Our target was a SLAP domain-containing protein from Bacillaceae, possibly just one domain of it. Its site was mostly a surface of strands, rich in aromatic and aliphatic side chains, with loops and short helical stretches alongside.

Here is the target sequence: MQNLTFESAWSKTISNKDRKQIERAFSDAVFDTVNSIYLSPLWQAINHKNHLLITVLIHNTTQQDLSFHNTKMRYIEGNQIVAEHSFTIPSLVIEPQTSMPWTFIFPVDSMRIRAALKNGKLEIVDSE

We started from this nanobody: EVQLVESGGGLVQPGGSLRLSCTASGMSSSLFFMGWYRQAPGNQRELAATINHNGVIEYADSVKGRFTISRDKNTVYLQMNSLKPEDTAVYYCHLLEYLNIWTEREYWGQGTQVTVSS

In silico complex, binder last:
């Protein structure tokens, strides 16, 4: 049984519309194999400083805490890698059987091509 | 209402070090960038260093290897080593806070003078 959890600041600031969208993404999630990490896309944008902001619902369907230590992630549109960066986020730990929304911000120098912000997905590259 | 409280700065000899700090109070979001921009007389304000909620750090090329930014909760620190006369500027704490990924709030500190001269 998978649980949906919000980081405390998210709980305080999220609009009702956005909460319902996340809840729908959670209820609609389908996992081909349990005991893995899945990332459901939610939102993407480029800010005025040209950073790529990627919001996903992180699904930890495993029996272990998920943490991010030198974790390589790629944002892909179609067959093209748009951005790639290794994240270390000590404050982000996702408990077993827990889904949580999170926004990853890719630095400008990690951009390989210009983002179209269409049909993109975020992936964890290595087996973590 | 967000307030940025800066400290540090001053006069140092070339090769010296300074440490700046900035604390943001009143933040309502966990999605943000925080760091320093600097402005020398006659120049535009430029990025020196920034760190975001994911711990991603960006430096201007001119300070790489000499400056180190770090964060502890709502406080950021800029350790400035091997200071050069060209680092002389007013250093402004900067916060870019997001209510959602489309809605930004930008805040600036009052500025802290750093002077590097013999």
């Amino acid at each position: 049984m998978q649980n949906l959890t919000f980081e405390s600041a998210w709980s305080k600031t999220i609009s009702n519309k956005d909460r319902k969208q996340i809840e729908r993404a959670f209820s609609d999630a389908v996992f081909d194999t349990v005991n893995s990490i899945y990332l459901s896309p939610l939102w993407q944008a480029i800010n005025h400083k040209n950073h790529l902001l990627i919001t996903v619902l992180i699904h930890n369907t495993t029996q272990q805490d998920l943490s991010f230590h030198n974790t390589k992630m790629r944002y892909i549109e179609g067959n093209q890698i748009v951005a790639e960066h290794s994240f270390t986020i000590p404050s982000l730990v996702i408990e077993p059987q827990t889904s949580m929304p999170w926004t990853f911000i890719f630095p400008v120098d990690s951009m390989r091509i210009r983002a179209a912000l269409k049909n993109g997905k975020l992936e964890i590259v290595d087996s973590e | 209402e967000v307030q940025l409280v800066e400290s540090g700065g001053g006069l140092v000899q070339p090769g010296g070090s300074l440490r700046l700090s900035c604390t943001a109070s009143g933040m309502s979001s966990s999605l943000f960038f925080m760091g320093w921009y600097r402005q020398a007389p006659g120049n535009q304000r430029e990025l020196a260093a920034t760190i975001n909620h994911n711990g991603v750090i960006e430096y201007a090329d001119s300070v790489k290897g000499r400056f180190t930014i770090s964060r502890d909760k709502n406080t950021v620190y800029l350790q400035m080593n091997s200071l050069k006369p060209e680092d002389t500027a007013v250093y402004y704490c900067h916060l870019l806070e997001y209510l959602n990924i489309w809605t930004e709030r930008e805040y600036w500190g009052q500025g802290t003078q750093v002077t590097v001269s013999s």

Numbering runs sequentially along each chain and follows no antibody scheme. All structures and binding effects were computed rather than measured, so they may be mistaken.

## Design 1: N52D

Placed in the starting nanobody, our first working design, N52D left predicted binding about where it was. This CDR2 residue rested against target Ile105 as either asparagine or the similarly shaped aspartate. Binder Tyr37 lost its hydrogen bond to target Lys49, and binder Asn54 left target Phe87, at little apparent cost. We kept Asn52.

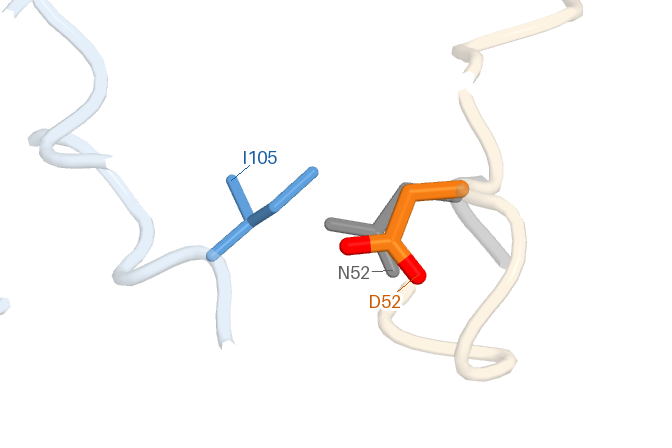
N52D beside target Ile105, with the old side chain in gray, the new in orange and the target in blue. Only one of the repeated predictions is pictured each time, with dashes for its possible hydrogen bonds; the text follows the consensus of the predictions, so the two can differ.

## Design 2: I101E

I101E appeared to impair modelled binding severely. In CDR3, isoleucine had nestled against target Trp43, Gln44, Ala45 and Leu53, whereas glutamate gave no reliable pose. Burying a charge on this largely nonpolar patch was probably too costly, and Ile101 stayed.

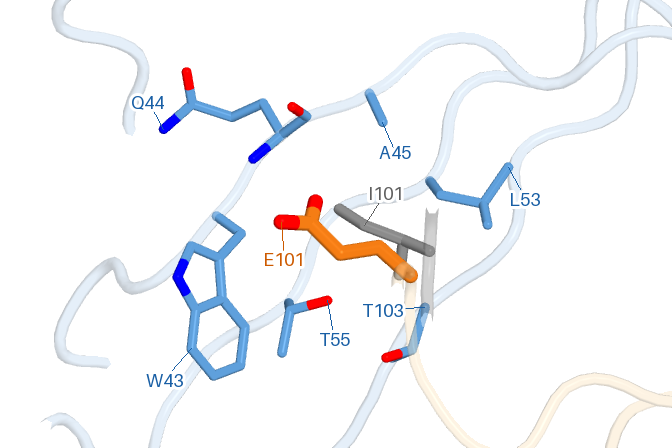
I101E with target Trp43, Gln44, Ala45 and Leu53.

## Design 3: E104L

For E104L, the computed verdict was strongly detrimental. This CDR3 glutamate had lain against target His48 and hydrogen-bonded to it. The variant could not be placed with confidence, but leucine's inability to form that bond was a plausible cause. We retained Glu104.

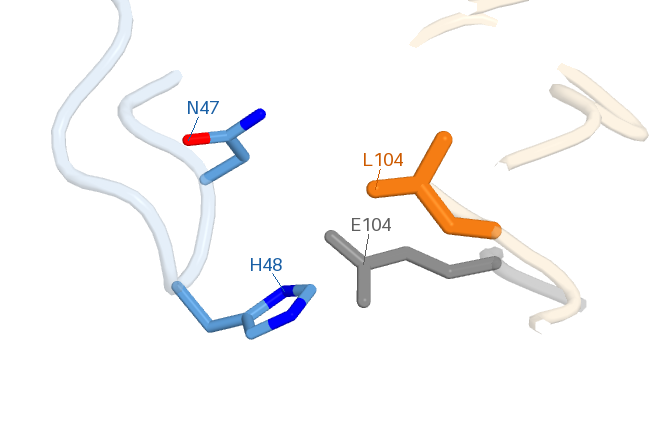
E104L laid onto the earlier pose, near target Asn47 and His48.

## Design 4: N100K

In the working design, N100K shifted predicted binding unfavorably. The CDR3 asparagine had only grazed target Asp18, and the lysine variant had no dependable pose. So little contact did not explain the loss, and Asn100 remained.

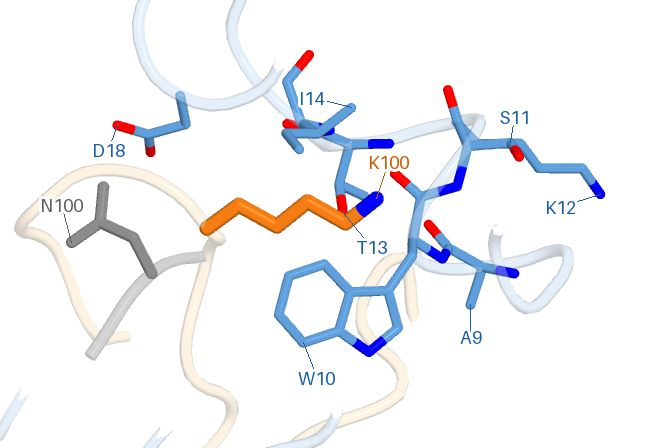
N100K laid onto the earlier pose, near target Ala9 through Ile14 and Asp18.

## Design 5: S28I

S28I appeared to improve binding in the prediction. Serine in CDR1 had scarcely reached Thr13, on a target helix, while isoleucine settled against it. The larger, nonpolar side chain probably buried more surface there. This became the working design.

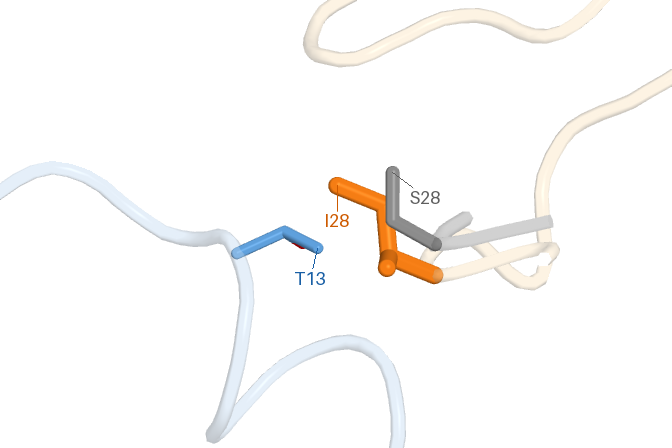
S28I beside target Thr13.

## Design 6: E104S

The predicted verdict on E104S was detrimental. Glutamate's hydrogen bond to target His48 gave way to a glancing contact. Taken with the leucine result, this suggested that the position needed both reach and polarity, so Glu104 stayed.

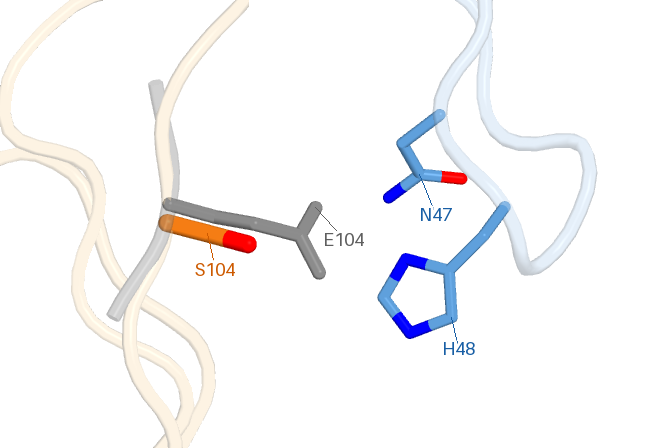
E104S with target Asn47 and His48.

## Design 7: H53K

Putting H53K into the working design shifted modelled binding sharply for the worse. The CDR2 histidine had leaned on target Trp102 and Ile105 and hydrogen-bonded to the backbone of target Thr103. Lysine yielded no trustworthy pose, perhaps because a long, charged chain suited those hydrophobic neighbors poorly. We dropped the mutation.

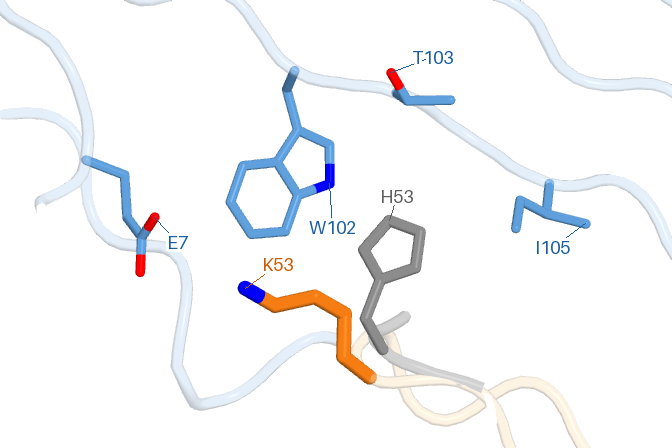
H53K laid onto the earlier pose, with target Glu7, Trp102, Thr103 and Ile105.

## Design 8: S30E

S30E appeared to weaken predicted binding greatly. The CDR1 serine had hydrogen-bonded to target Glu7, but glutamate lay against target Trp10 instead, possibly repelled by the like charge.

Elsewhere, binder Met27 met target Lys12, and binder Asn54 exchanged its hydrogen bond to target Trp102 for one to the backbone of target Ile105. Binder Ile28 also lost its hold on target Thr13. We kept Ser30.

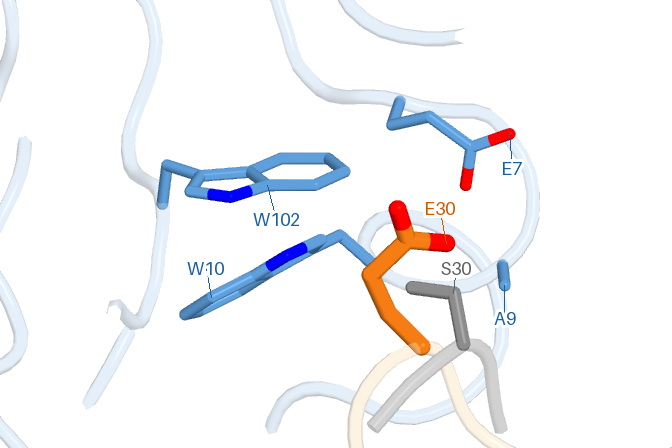
S30E among target Glu7, Ala9, Trp10 and Trp102.

## Design 9: N54F

The N54F variant was computed to be highly detrimental. This CDR2 asparagine had fitted against target Phe87 and Ile89 while hydrogen-bonding to target Trp102 and the backbone of target Thr103. With phenylalanine, no convincing pose emerged. Despite the aromatic surroundings, the spot seemed to need a compact hydrogen-bonding group, and Asn54 remained.

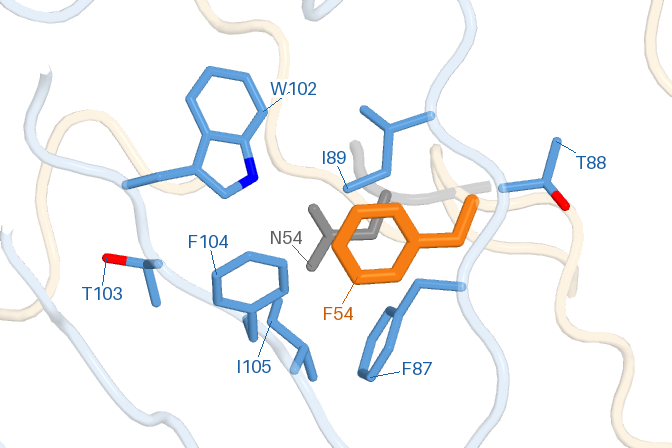
N54F with target Phe87, Ile89 and Trp102 through Ile105.

## Design 10: E58G

Introduced into the working design, E58G moved predicted binding steeply downward. The CDR2 glutamate had hydrogen-bonded to target His51, whereas glycine made no consistent contact. Losing that bond, and perhaps loosening the backbone, could account for the drop. We retained Glu58.

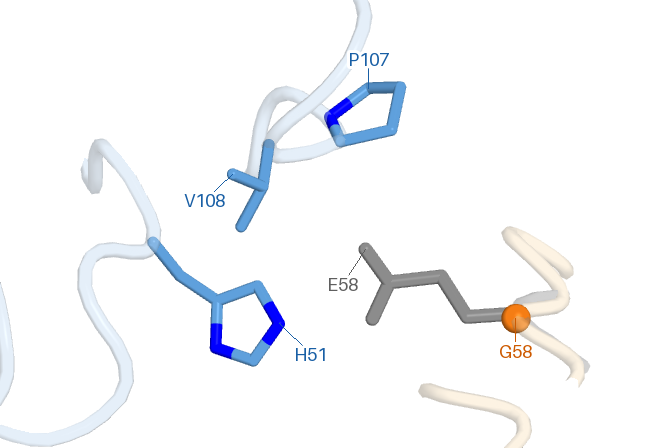
E58G near target His51, Pro107 and Val108.

## Design 11: H53N

H53N appeared to strengthen modelled binding. Asparagine gave up histidine's packing and its bond to the backbone of target Thr103, merely brushing target Ile89, Trp102 and Ile105.

But look next door: binder Asn54 gained both packing against target Ile105 and a hydrogen bond to its backbone. A small, neutral residue, unlike the earlier lysine, may have let its neighbor sit better. The working design now carried S28I and H53N.

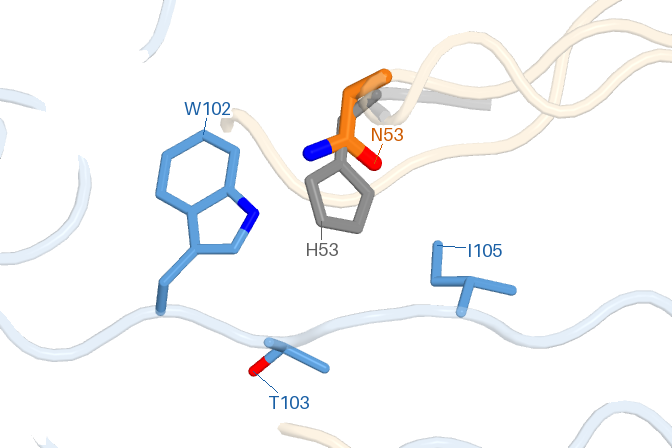
H53N with target Trp102, Thr103 and Ile105.

## Design 12: N52D

N52D came up again, and here the predicted verdict was strongly detrimental. Either side chain still touched target Ile105, but binder Asn54 lost its packing on target Phe87 and both of its new contacts with target Ile105.

Remember that this mutation was about neutral at the start. It probably cost more now because Asn54 had more to lose, a reminder that an effect depends on its background. Asn52 stayed.

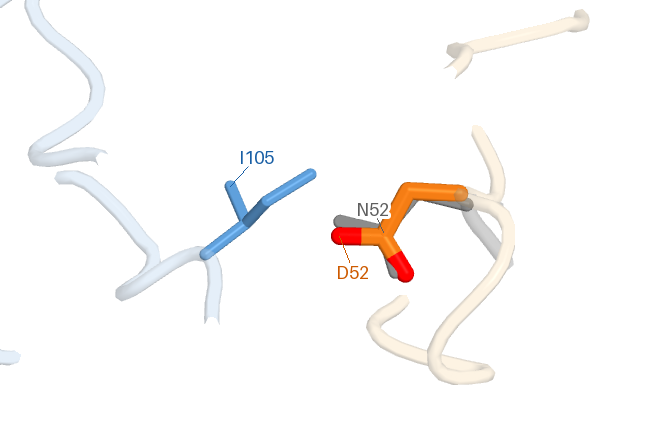
N52D beside target Ile105.

## Design 13: Y98S

Y98S, placed in the working design, shifted computed binding very unfavorably. The CDR3 tyrosine had covered target Asn47 and Leu53 and hydrogen-bonded to the former. Serine kept a hydroxyl but presumably lacked the ring's reach and surface, and its pose was uncertain. We kept Tyr98.

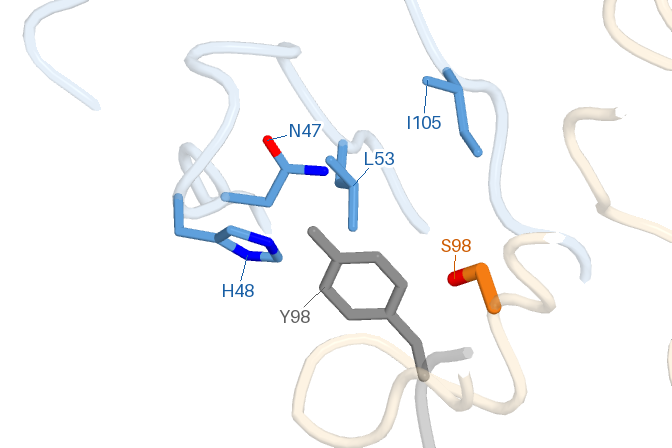
Y98S with target Asn47, His48, Leu53 and Ile105.

## Design 14: W102F

W102F, in the binder's CDR3, appeared to impair predicted binding substantially. Tryptophan had rested on target Trp43, and phenylalanine touched both that residue and target Ala45. Over in CDR2, however, Val56 lost target Phe87 and Glu58 lost target Pro107. The smaller ring may have changed how the whole nanobody sat, and we kept the tryptophan.

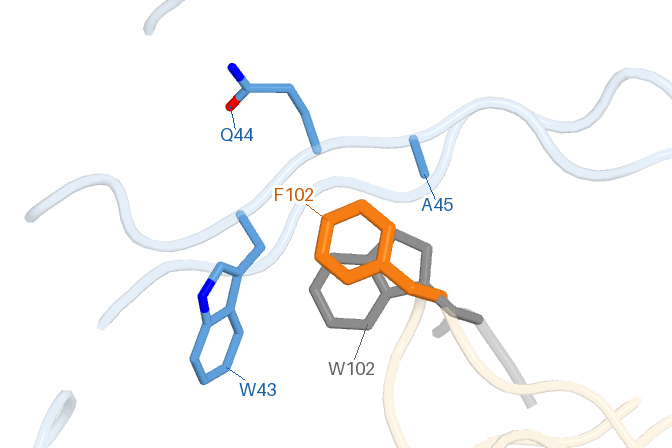
W102F against target Trp43, Gln44 and Ala45.

## Design 15: L31W

For L31W, the modelled verdict was a large loss. The CDR1 leucine had bridged target Thr103 and Ile105, while tryptophan kept the former and traded the latter for target Trp10. Binder Glu106 gained a salt bridge to target Lys49, but binder Glu104 stopped packing against target His48. The ring was probably too bulky for leucine's place, and Leu31 remained.

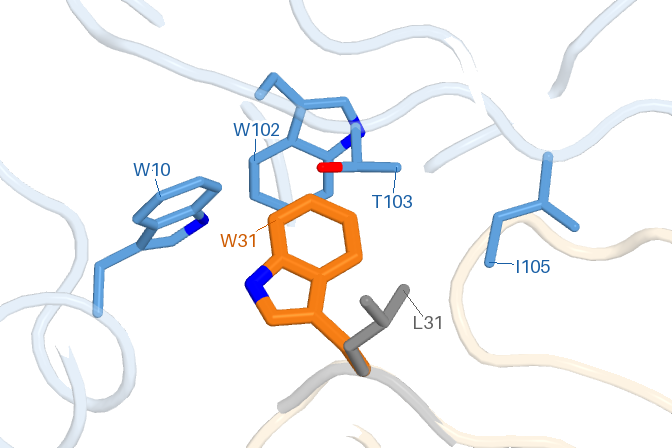
L31W among target Trp10, Trp102, Thr103 and Ile105.

## Design 16: N53Y

Added to the working design, N53Y shifted predicted binding for the worse. Where asparagine had made only light contact, tyrosine pressed against target Trp102, Thr103 and Ile105 and restored the backbone hydrogen bond to that threonine. Yet binder Asn54 lost its packing on target Ile105. As with histidine, a ring here seemed to make contacts at its neighbor's expense, so Asn53 stayed.

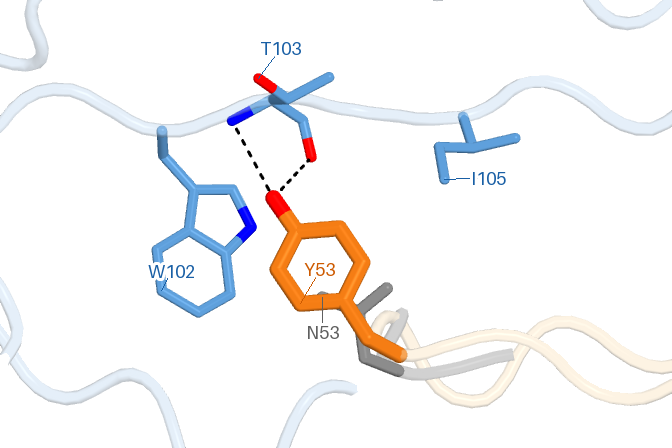
N53Y with target Trp102, Thr103 and Ile105.

## What the predictions favored

The best design carried S28I and H53N. Its predicted binding was far better than that of the starting nanobody, although confidence in the modelled interface was only moderate.

Here is its sequence: EVQLVESGGGLVQPGGSLRLSCTASGMISSLFFMGWYRQAPGNQRELAATINNNGVIEYADSVKGRFTISRDKNTVYLQMNSLKPEDTAVYYCHLLEYLNIWTEREYWGQGTQVTVSS

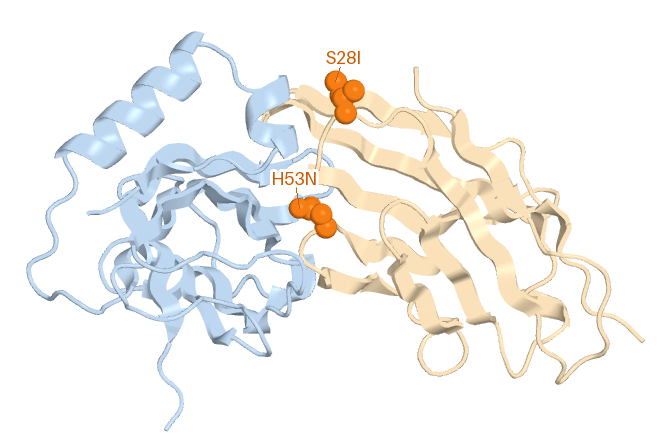
The whole final complex, with the target pale blue, the binder pale orange and the S28I and H53N side chains as orange spheres.

So what did this target want? Across its strands, the predictions favored fitted hydrophobic side chains: binder Leu31 on target Thr103 and Ile105, binder Tyr98 on target Asn47 and Leu53, and binder Ile101 and Trp102 around target Trp43. Binder Ile28 extended that packing to target Thr13.

They also favored specific polar partners, with binder Ser30 meeting target Glu7, and binder Glu58 and Glu104 reaching target His51 and His48, respectively. In CDR2, they preferred Asn54 bonded to the target backbone and flanked by small, neutral asparagines at positions 52 and 53.

As for what to avoid in the binder, the predictions argued against acids at positions 30 and 101, and at 52 in the improved background. They disfavored lysine at 53 or 100, bulky rings at 31, 53 or 54, smaller side chains at 58, 98, 102 or 104, and a nonpolar one at 104. Extra contacts at a mutated position did not ensure better predicted binding when other residues lost theirs.